User: The target is the FAS1 domain-containing protein YDR262W from Saccharomyces cerevisiae. Where does this nanobody sit on it?

Target sequence: KNVVNLITFKDSNGKLHKRLAPEEIPPRLHNSQVNSYPLGYKGMRDFSRPAVNLDDILGTQQRKQQEFLAELSPLSLESKLSLVNEVQIFASYVRNDVETYNKVSDPNEDLIIIAPTNRAVSQLTLKPWQFPNNIDKLESDGATEKELDTAIQENISKFVRSHIVVYNDDKNSYKKVSPGCTLLQSIDFTESKKSDSETGGDILLKKEGEVYYVASSRDEKFHAVESIENGSNGVILMVDFTLVGP

Starting nanobody: AVQLQASGGGFVQPGGSLRLSCAASGRRFSRFAMGWFRQAPGKEREFVSAISSSGGSTLYADSVKGRFTISRDNSKNTVYLQMNSLRAEDTATYYCAKDLYSSDNYYFEYWGQGTQVTVSS

Co-folded model of the target and the binder:
Amino acid sequence: KNVVNLITFKDSNGKLHKRLAPEEIPPRLHNSQVNSYPLGYKGMRDFSRPAVNLDDILGTQQRKQQEFLAELSPLSLESKLSLVNEVQIFASYVRNDVETYNKVSDPNEDLIIIAPTNRAVSQLTLKPWQFPNNIDKLESDGATEKELDTAIQENISKFVRSHIVVYNDDKNSYKKVSPGCTLLQSIDFTESKKSDSETGGDILLKKEGEVYYVASSRDEKFHAVESIENGSNGVILMVDFTLVGP
Amino acid sequence: AVQLQASGGGFVQPGGSLRLSCAASGRRFSRFAMGWFRQAPGKEREFVSAISSSGGSTLYADSVKGRFTISRDNSKNTVYLQMNSLRAEDTATYYCAKDLYSSDNYYFEYWGQGTQVTVSS
Repeated sequence: KNVVNLITFKDSNGKLHKRLAPEEIPPRLHNSQVNSYPLGYKGMRDFSRPAVNLDDILGTQQRKQQEFLAELSPLSLESKLSLVNEVQIFASYVRNDVETYNKVSDPNEDLIIIAPTNRAVSQLTLKPWQFPNNIDKLESDGATEKELDTAIQENISKFVRSHIVVYNDDKNSYKKVSPGCTLLQSIDFTESKKSDSETGGDILLKKEGEVYYVASSRDEKFHAVESIENGSNGVILMVDFTLVGP
Repeated sequence: AVQLQASGGGFVQPGGSLRLSCAASGRRFSRFAMGWFRQAPGKEREFVSAISSSGGSTLYADSVKGRFTISRDNSKNTVYLQMNSLRAEDTATYYCAKDLYSSDNYYFEYWGQGTQVTVSS
């Protein structure tokens, strides 16, 4: 490939931003991988069924889907995130958070990743590295470079982990609120709470008709999932909003 | 607001060299990738080069590979573009840009008036 690809975005103020696309994007990777198993995966996995079944989590009846192979992939969520240009800001943050990267790469995990689009992230009034720790205030208060680096990394890690759910039937990683609506706990929610008194969650998942919706439990503003990508160790729900913000 | 000041442009004959500099304000320079873009009259702004926050990784447009070298000095909050073997098609205004989303995201916002490079005999 002889040309570096750039992706252009316009923010709400009309400013243009450019992002380098991944250096190489395999053409038609989905077609070339449809019949292969991931190495190190259990090998007995039924690829005609998704690793995470959203209808089971919601308690709804799954409509029979045809074209099953187009919906399933032997690729890990790490691989799938790397291929979705619309979520490259989020994917880059995941790649640079060691614990999260290890989970999305692990064939033995089952994850739900609620991946905000580049558009959604770019519309935030502060960038993910700027909150919830107030980086500008820390700097004006005389924080060292090391203190600033730590605070920035904490902000990024919290942002990423607020969008990822570890699905586990044996633990209460989710709680049905009503038929077709389930409360989920992000990694950030789970790690921030220390007692049984925090039995709720921070993410709502809902199905109405054939469309899935996601909301923060804090404001309950549901947004339609724009696309669903199944991977060998879970599912990616692409959304045009962020679950946390400034 | 990020303040980026590009400098070092000028007039040069084909085959000559120039070194562009871009000074950045702020204490967080070392957290962000930096880049150079250029725009000739009547053309869209195009990517020239990028460098990771640490300086350990670099990217170049094919049109400049082997002729241009990007570098950075985090102690001086400065990024450089060494341009050798200049050609007429390198004539453009060159802009410095900074990654808005740390962790070497390479999501650049381009700023400023840039610095003019003119290559002609």

Advisor: It is modelled across several helices, nearby loops and the N-terminal strands. The structures and every change in binding are computed predictions, unconfirmed by measurement. Numbering runs sequentially along each chain, without an antibody scheme.

User: Does the first trial, R28Q+N105Q, tend to improve or spoil binding?

Advisor: It tends to spoil predicted binding, so the start remains the working design. In CDR1, Arg28 forms salt bridges with target Asp136 and Glu139, while CDR3's Asn105 hydrogen-bonds to target Arg19 and the Ile89 backbone. The variant cannot be placed reliably, and neither swap can be blamed alone.

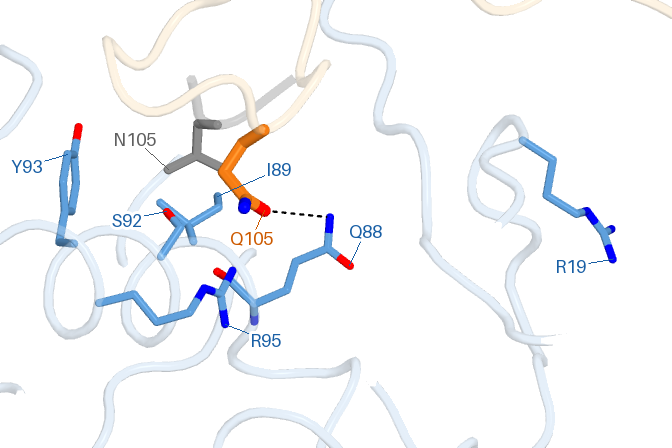
N105Q is shown with the old side chain gray, the new one orange, and target residues including Arg19 and Ile89 blue. The close-ups each come from a single predicted structure, whose polar contacts are dashed; the description keeps to bonds found in a majority of the models.

User: Give me a call on L59Y: keep, cut, or indifferent?

Advisor: Indifferent; predicted binding is about flat, so Leu59 stays. This CDR2 leucine only grazes target Leu20, whereas tyrosine rests against target Lys18. Small gains and a loss elsewhere bring no clear net benefit.

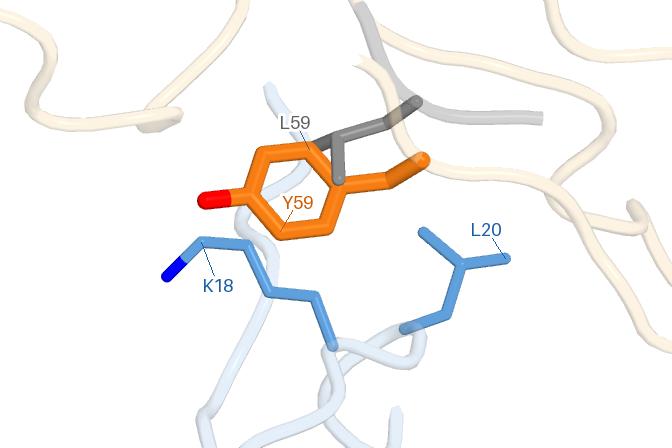
L59Y is shown with target Lys18 and Leu20.

User: Explain what R28I+L59Y does to binding.

Advisor: It enhances predicted binding, and both swaps enter the working design. Binder Ile28 gives up arginine's salt bridges, keeps contact with target Trp129 and Ile152, and trades target Ile135 for Leu148. Binder Tyr59 meets target His17 and Lys18. Since L59Y alone is neutral, the gain probably comes from isoleucine suiting that hydrophobic patch, though the swaps may cooperate.

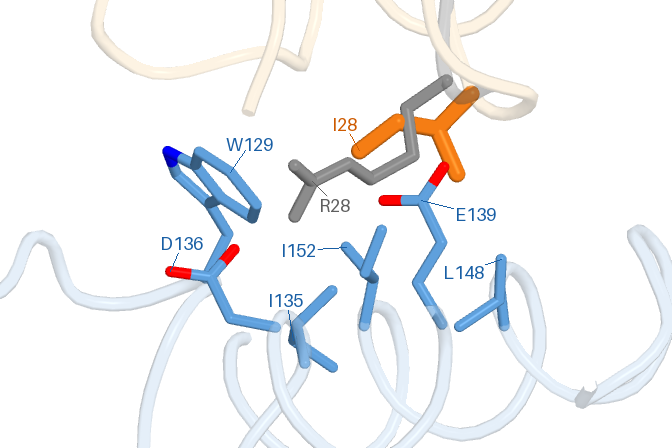
R28I is shown with target Trp129, Asp136, Glu139, Leu148 and Ile152.

User: Does L100V+Y107V tend to improve or spoil binding?

Advisor: It is predicted to spoil it badly and is dropped. In the working design, Leu100 touches target Val3 and Lys127, while binder Tyr107 hydrogen-bonds to target Asn5 and Asn118. Valines have less reach and no hydroxyl, but without a dependable model of the variant, the cause stays uncertain.

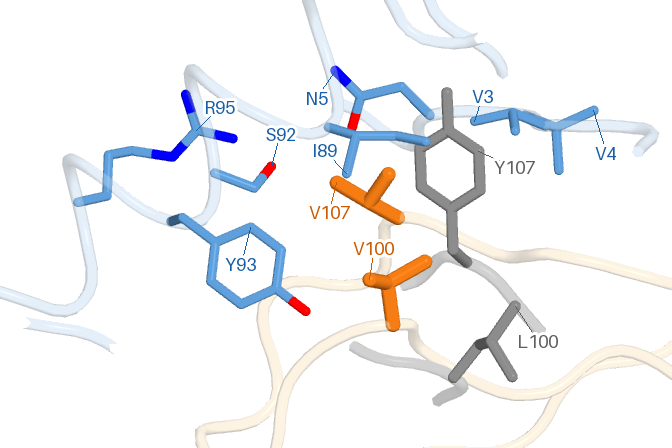
L100V+Y107V is shown with target Val3, Asn5 and Ile89.

User: Keep, cut, or indifferent on F108W+E109N?

Advisor: Cut; computed binding worsens sharply. Binder Phe108 pairs its backbone with target Val4 and leans on target Leu6, and binder Glu109 forms a salt bridge with target Lys1. The larger ring might disturb that pairing, but no trustworthy arrangement emerges to show it.

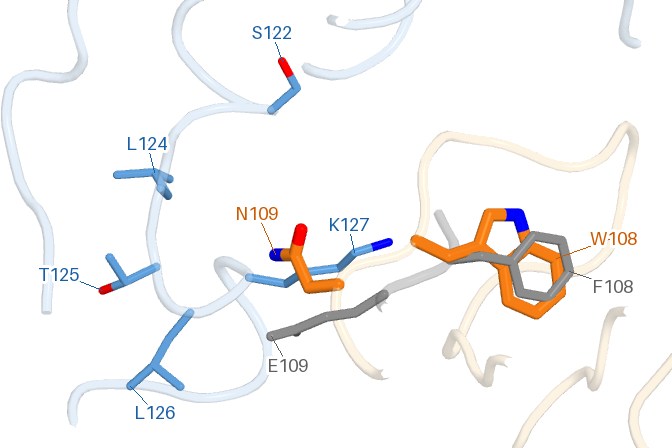
F108W+E109N is shown with the old binder laid onto the new pose, alongside target Ser122, Leu124 and Lys127.

User: What does I28R+S103F do to binding?

Advisor: It greatly impairs predicted binding and is set aside. The binder loses Ile28 from the hydrophobic patch and Ser103, which hydrogen-bonds to target Asn96 beside target Tyr93. Phenylalanine cannot make that side-chain bond and may crowd the helix. The new placement is uncertain, and the two effects cannot be separated.

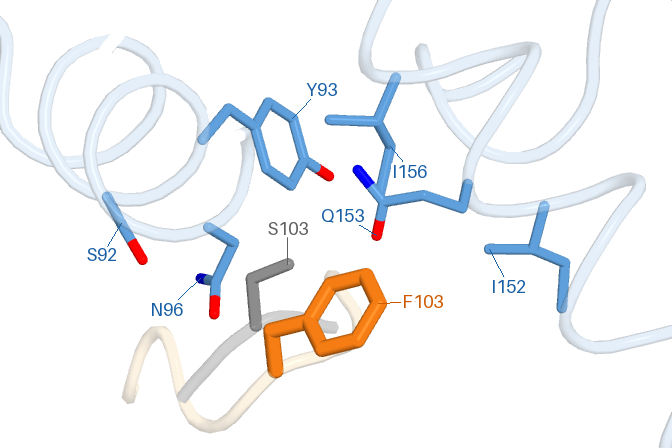
S103F is shown with target Ser92, Tyr93 and Asn96.

User: Does I28R+Y107W improve or spoil binding?

Advisor: It is expected to spoil it severely, so the working design stands. Arginine again replaces binder Ile28, and tryptophan removes the Tyr107 hydroxyl near target Asn5 and Asn118. No credible complex results, and the shared I28R swap prevents a verdict on tryptophan itself.

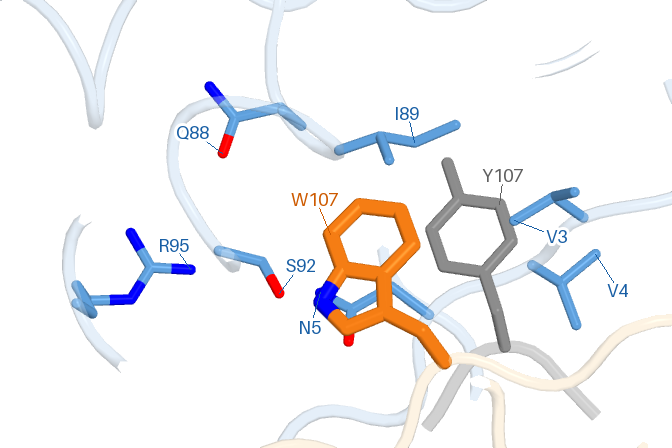
Y107W is shown with target Asn5, Gln88 and Ile89.

User: Give me a call on S102A+E109D.

Advisor: Keep; predicted binding improves, and both swaps join the working design. Binder Ser102 only brushes target Tyr93, Trp129 and Ile156, whereas alanine settles against Trp129. Binder Asp109 loses glutamate's salt bridge to target Lys1 and hardly reaches the target. A methyl group suiting nonpolar surroundings is a plausible explanation, but neither swap is tested alone.

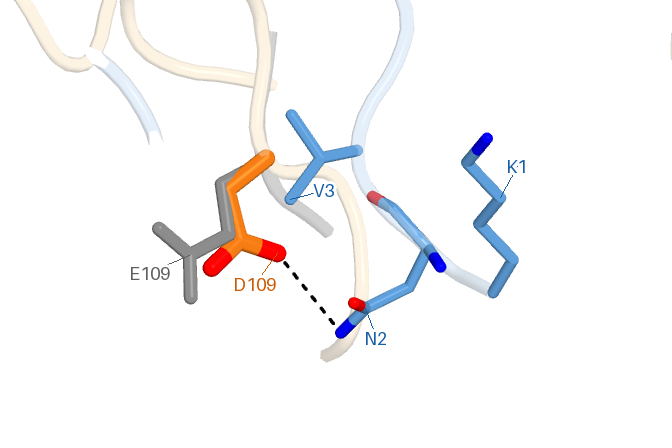
E109D is shown with target Lys1, Asn2 and Val3.

User: Explain what N105I does.

Advisor: It impairs modelled binding, so Asn105 stays. That asparagine lies against target Ile89 and Ser92, with a backbone hydrogen bond to target Gln88. Isoleucine adds contact with target Leu6, but that bond disappears and the binder shifts. Its Ile28 leaves target Leu148 and Ile152, and its Arg31 switches from target Asp149 to Glu145. The branched side chain may fit only by displacing the binder.

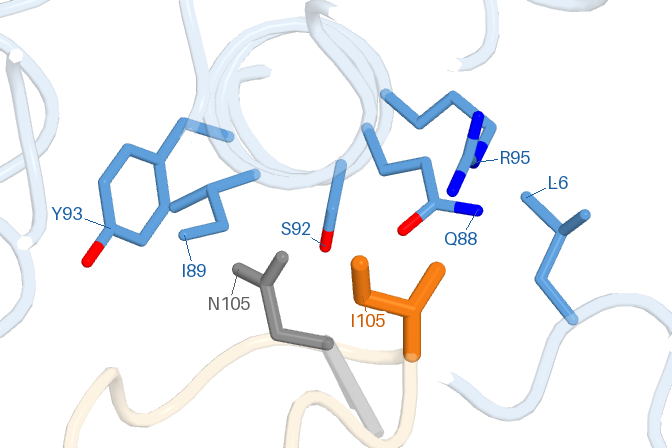
N105I is shown with target Leu6, Gln88, Ile89 and Ser92.

User: Would R27G+A102S tend to improve or spoil binding?

Advisor: It spoils predicted binding by a wide margin and is discarded. Binder Arg27 lies along target Glu139 and hydrogen-bonds to the backbone of target Ala143. Glycine removes that side chain and may loosen CDR1, while serine returns a polar group beside target Trp129. Either could matter, as the variant's position is unresolved.

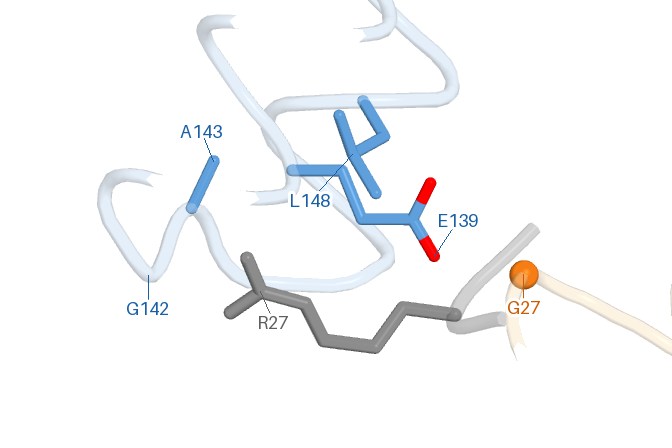
R27G is shown with target Glu139, Gly142, Ala143 and Leu148.

User: Keep, cut, or indifferent on N105A?

Advisor: Keep; predicted binding improves greatly, and Ala105 enters the working design. It retains the backbone bond to target Gln88 and the contact with target Ile89, but leaves target Ser92. Binder Ser103 now nestles against that serine and hydrogen-bonds to it. Given the results with isoleucine and, less cleanly, glutamine, a small side chain probably lets CDR3 seat better on this helix.

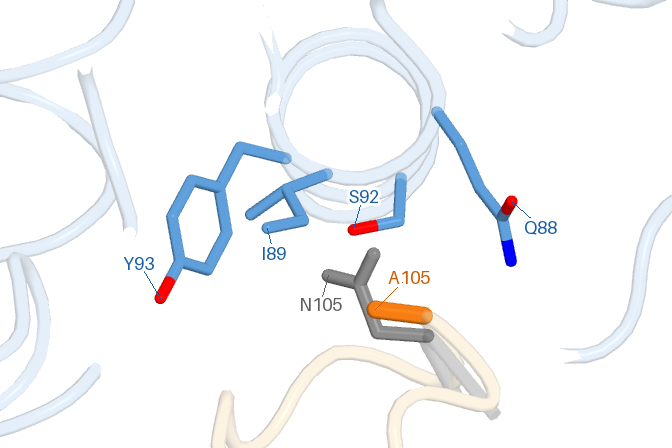
N105A is shown with target Gln88, Ile89, Ser92 and Tyr93.

User: What does Y107S do to binding?

Advisor: It leaves computed binding about unchanged, so Tyr107 stays. The tyrosine hydrogen-bonds to target Asn118, serine bonds to target Asn5 instead, and both touch target Ile89. The ring therefore seems dispensable here, another reason not to blame position 107 alone for the earlier paired losses.

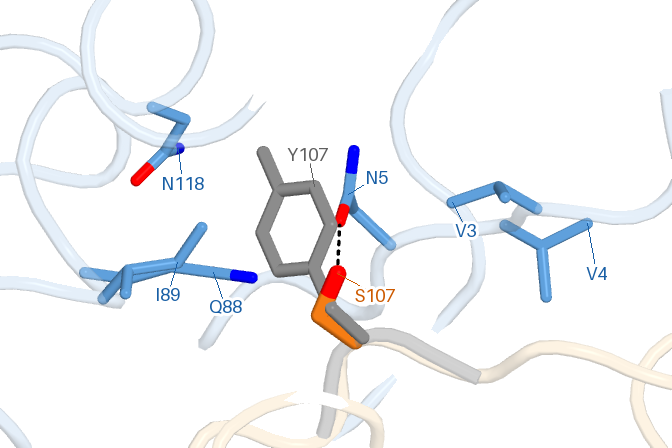
Y107S is shown with target Asn5, Ile89 and Asn118.

User: Does R27M+R31T improve or spoil binding?

Advisor: It is predicted to spoil it heavily and is not carried forward. Binder Arg31 forms a salt bridge with target Asp149 and a hydrogen bond with target Gln153, while binder Arg27 sits by target Glu139. Removing both positive charges plausibly weakens attraction to this acidic surface, though the new contacts cannot be read reliably.

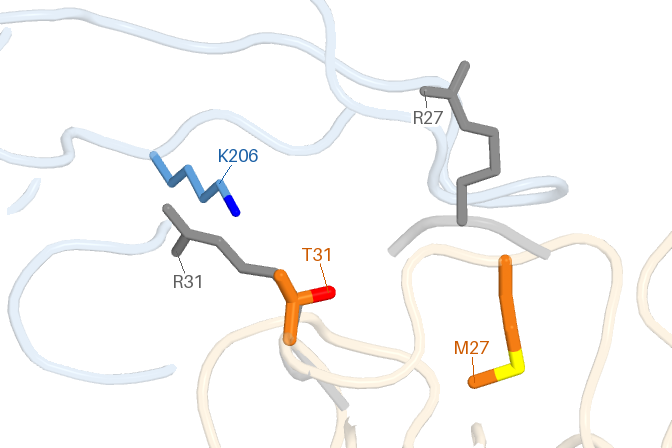
R27M+R31T is shown with the old binder laid onto the new pose, alongside target Lys206.

User: What is your call on Y101I?

Advisor: Cut; predicted binding worsens drastically. Binder Tyr101 nests among target Ile89, Tyr93, Val121, Lys127 and Pro128. This swap alone leaves no convincing complex, suggesting that the shorter, branched isoleucine cannot fill the ring's place.

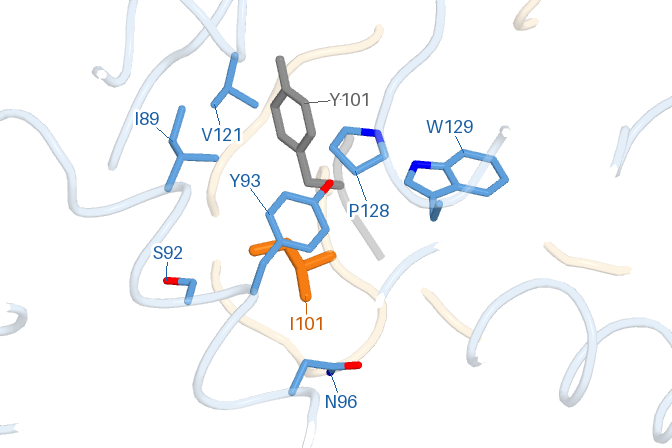
Y101I is shown with target Ile89, Tyr93, Val121 and Pro128.

User: Which design comes out best overall?

Advisor: The one carrying R28I+L59Y+S102A+N105A+E109D. It has a confidently modelled interface and is predicted to bind far better than the start.

Final sequence: AVQLQASGGGFVQPGGSLRLSCAASGRIFSRFAMGWFRQAPGKEREFVSAISSSGGSTYYADSVKGRFTISRDNSKNTVYLQMNSLRAEDTATYYCAKDLYASDAYYFDYWGQGTQVTVSS

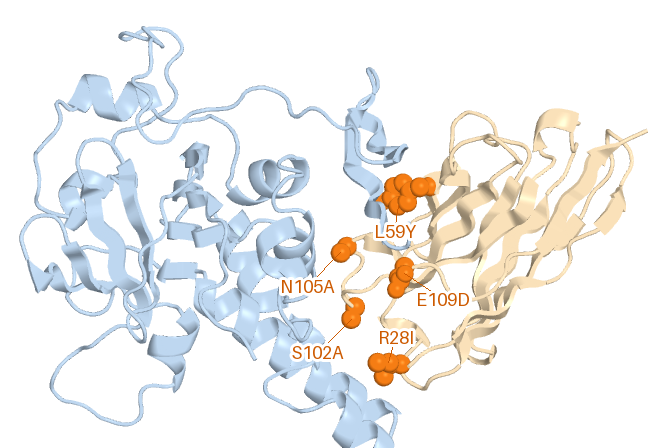
The whole final complex is shown with the target pale blue, the binder pale orange, and side chains differing from the start as orange spheres.

User: What does this target want from a binder?

Advisor: In CDR1, the predictions favor hydrophobic Ile28 against target Trp129, Leu148 and Ile152, with arginines at 27 and 31 facing the nearby acidic residues. In CDR3, they favor aromatic Tyr101 in its pocket and small side chains at 102, 103 and 105. Binder Tyr106 and Phe108 pair their backbones with the target's N-terminal strand, and binder Leu100 makes a backbone hydrogen bond to target Trp129. Binder position 59 tolerates leucine or tyrosine, and 107 tyrosine or serine.

The predictions argue most directly against losing the ring at 101 or adding bulk at 105. Paired swaps also caution against removing both CDR1 arginines, restoring arginine at 28, shortening Leu100, or enlarging 103 or 108.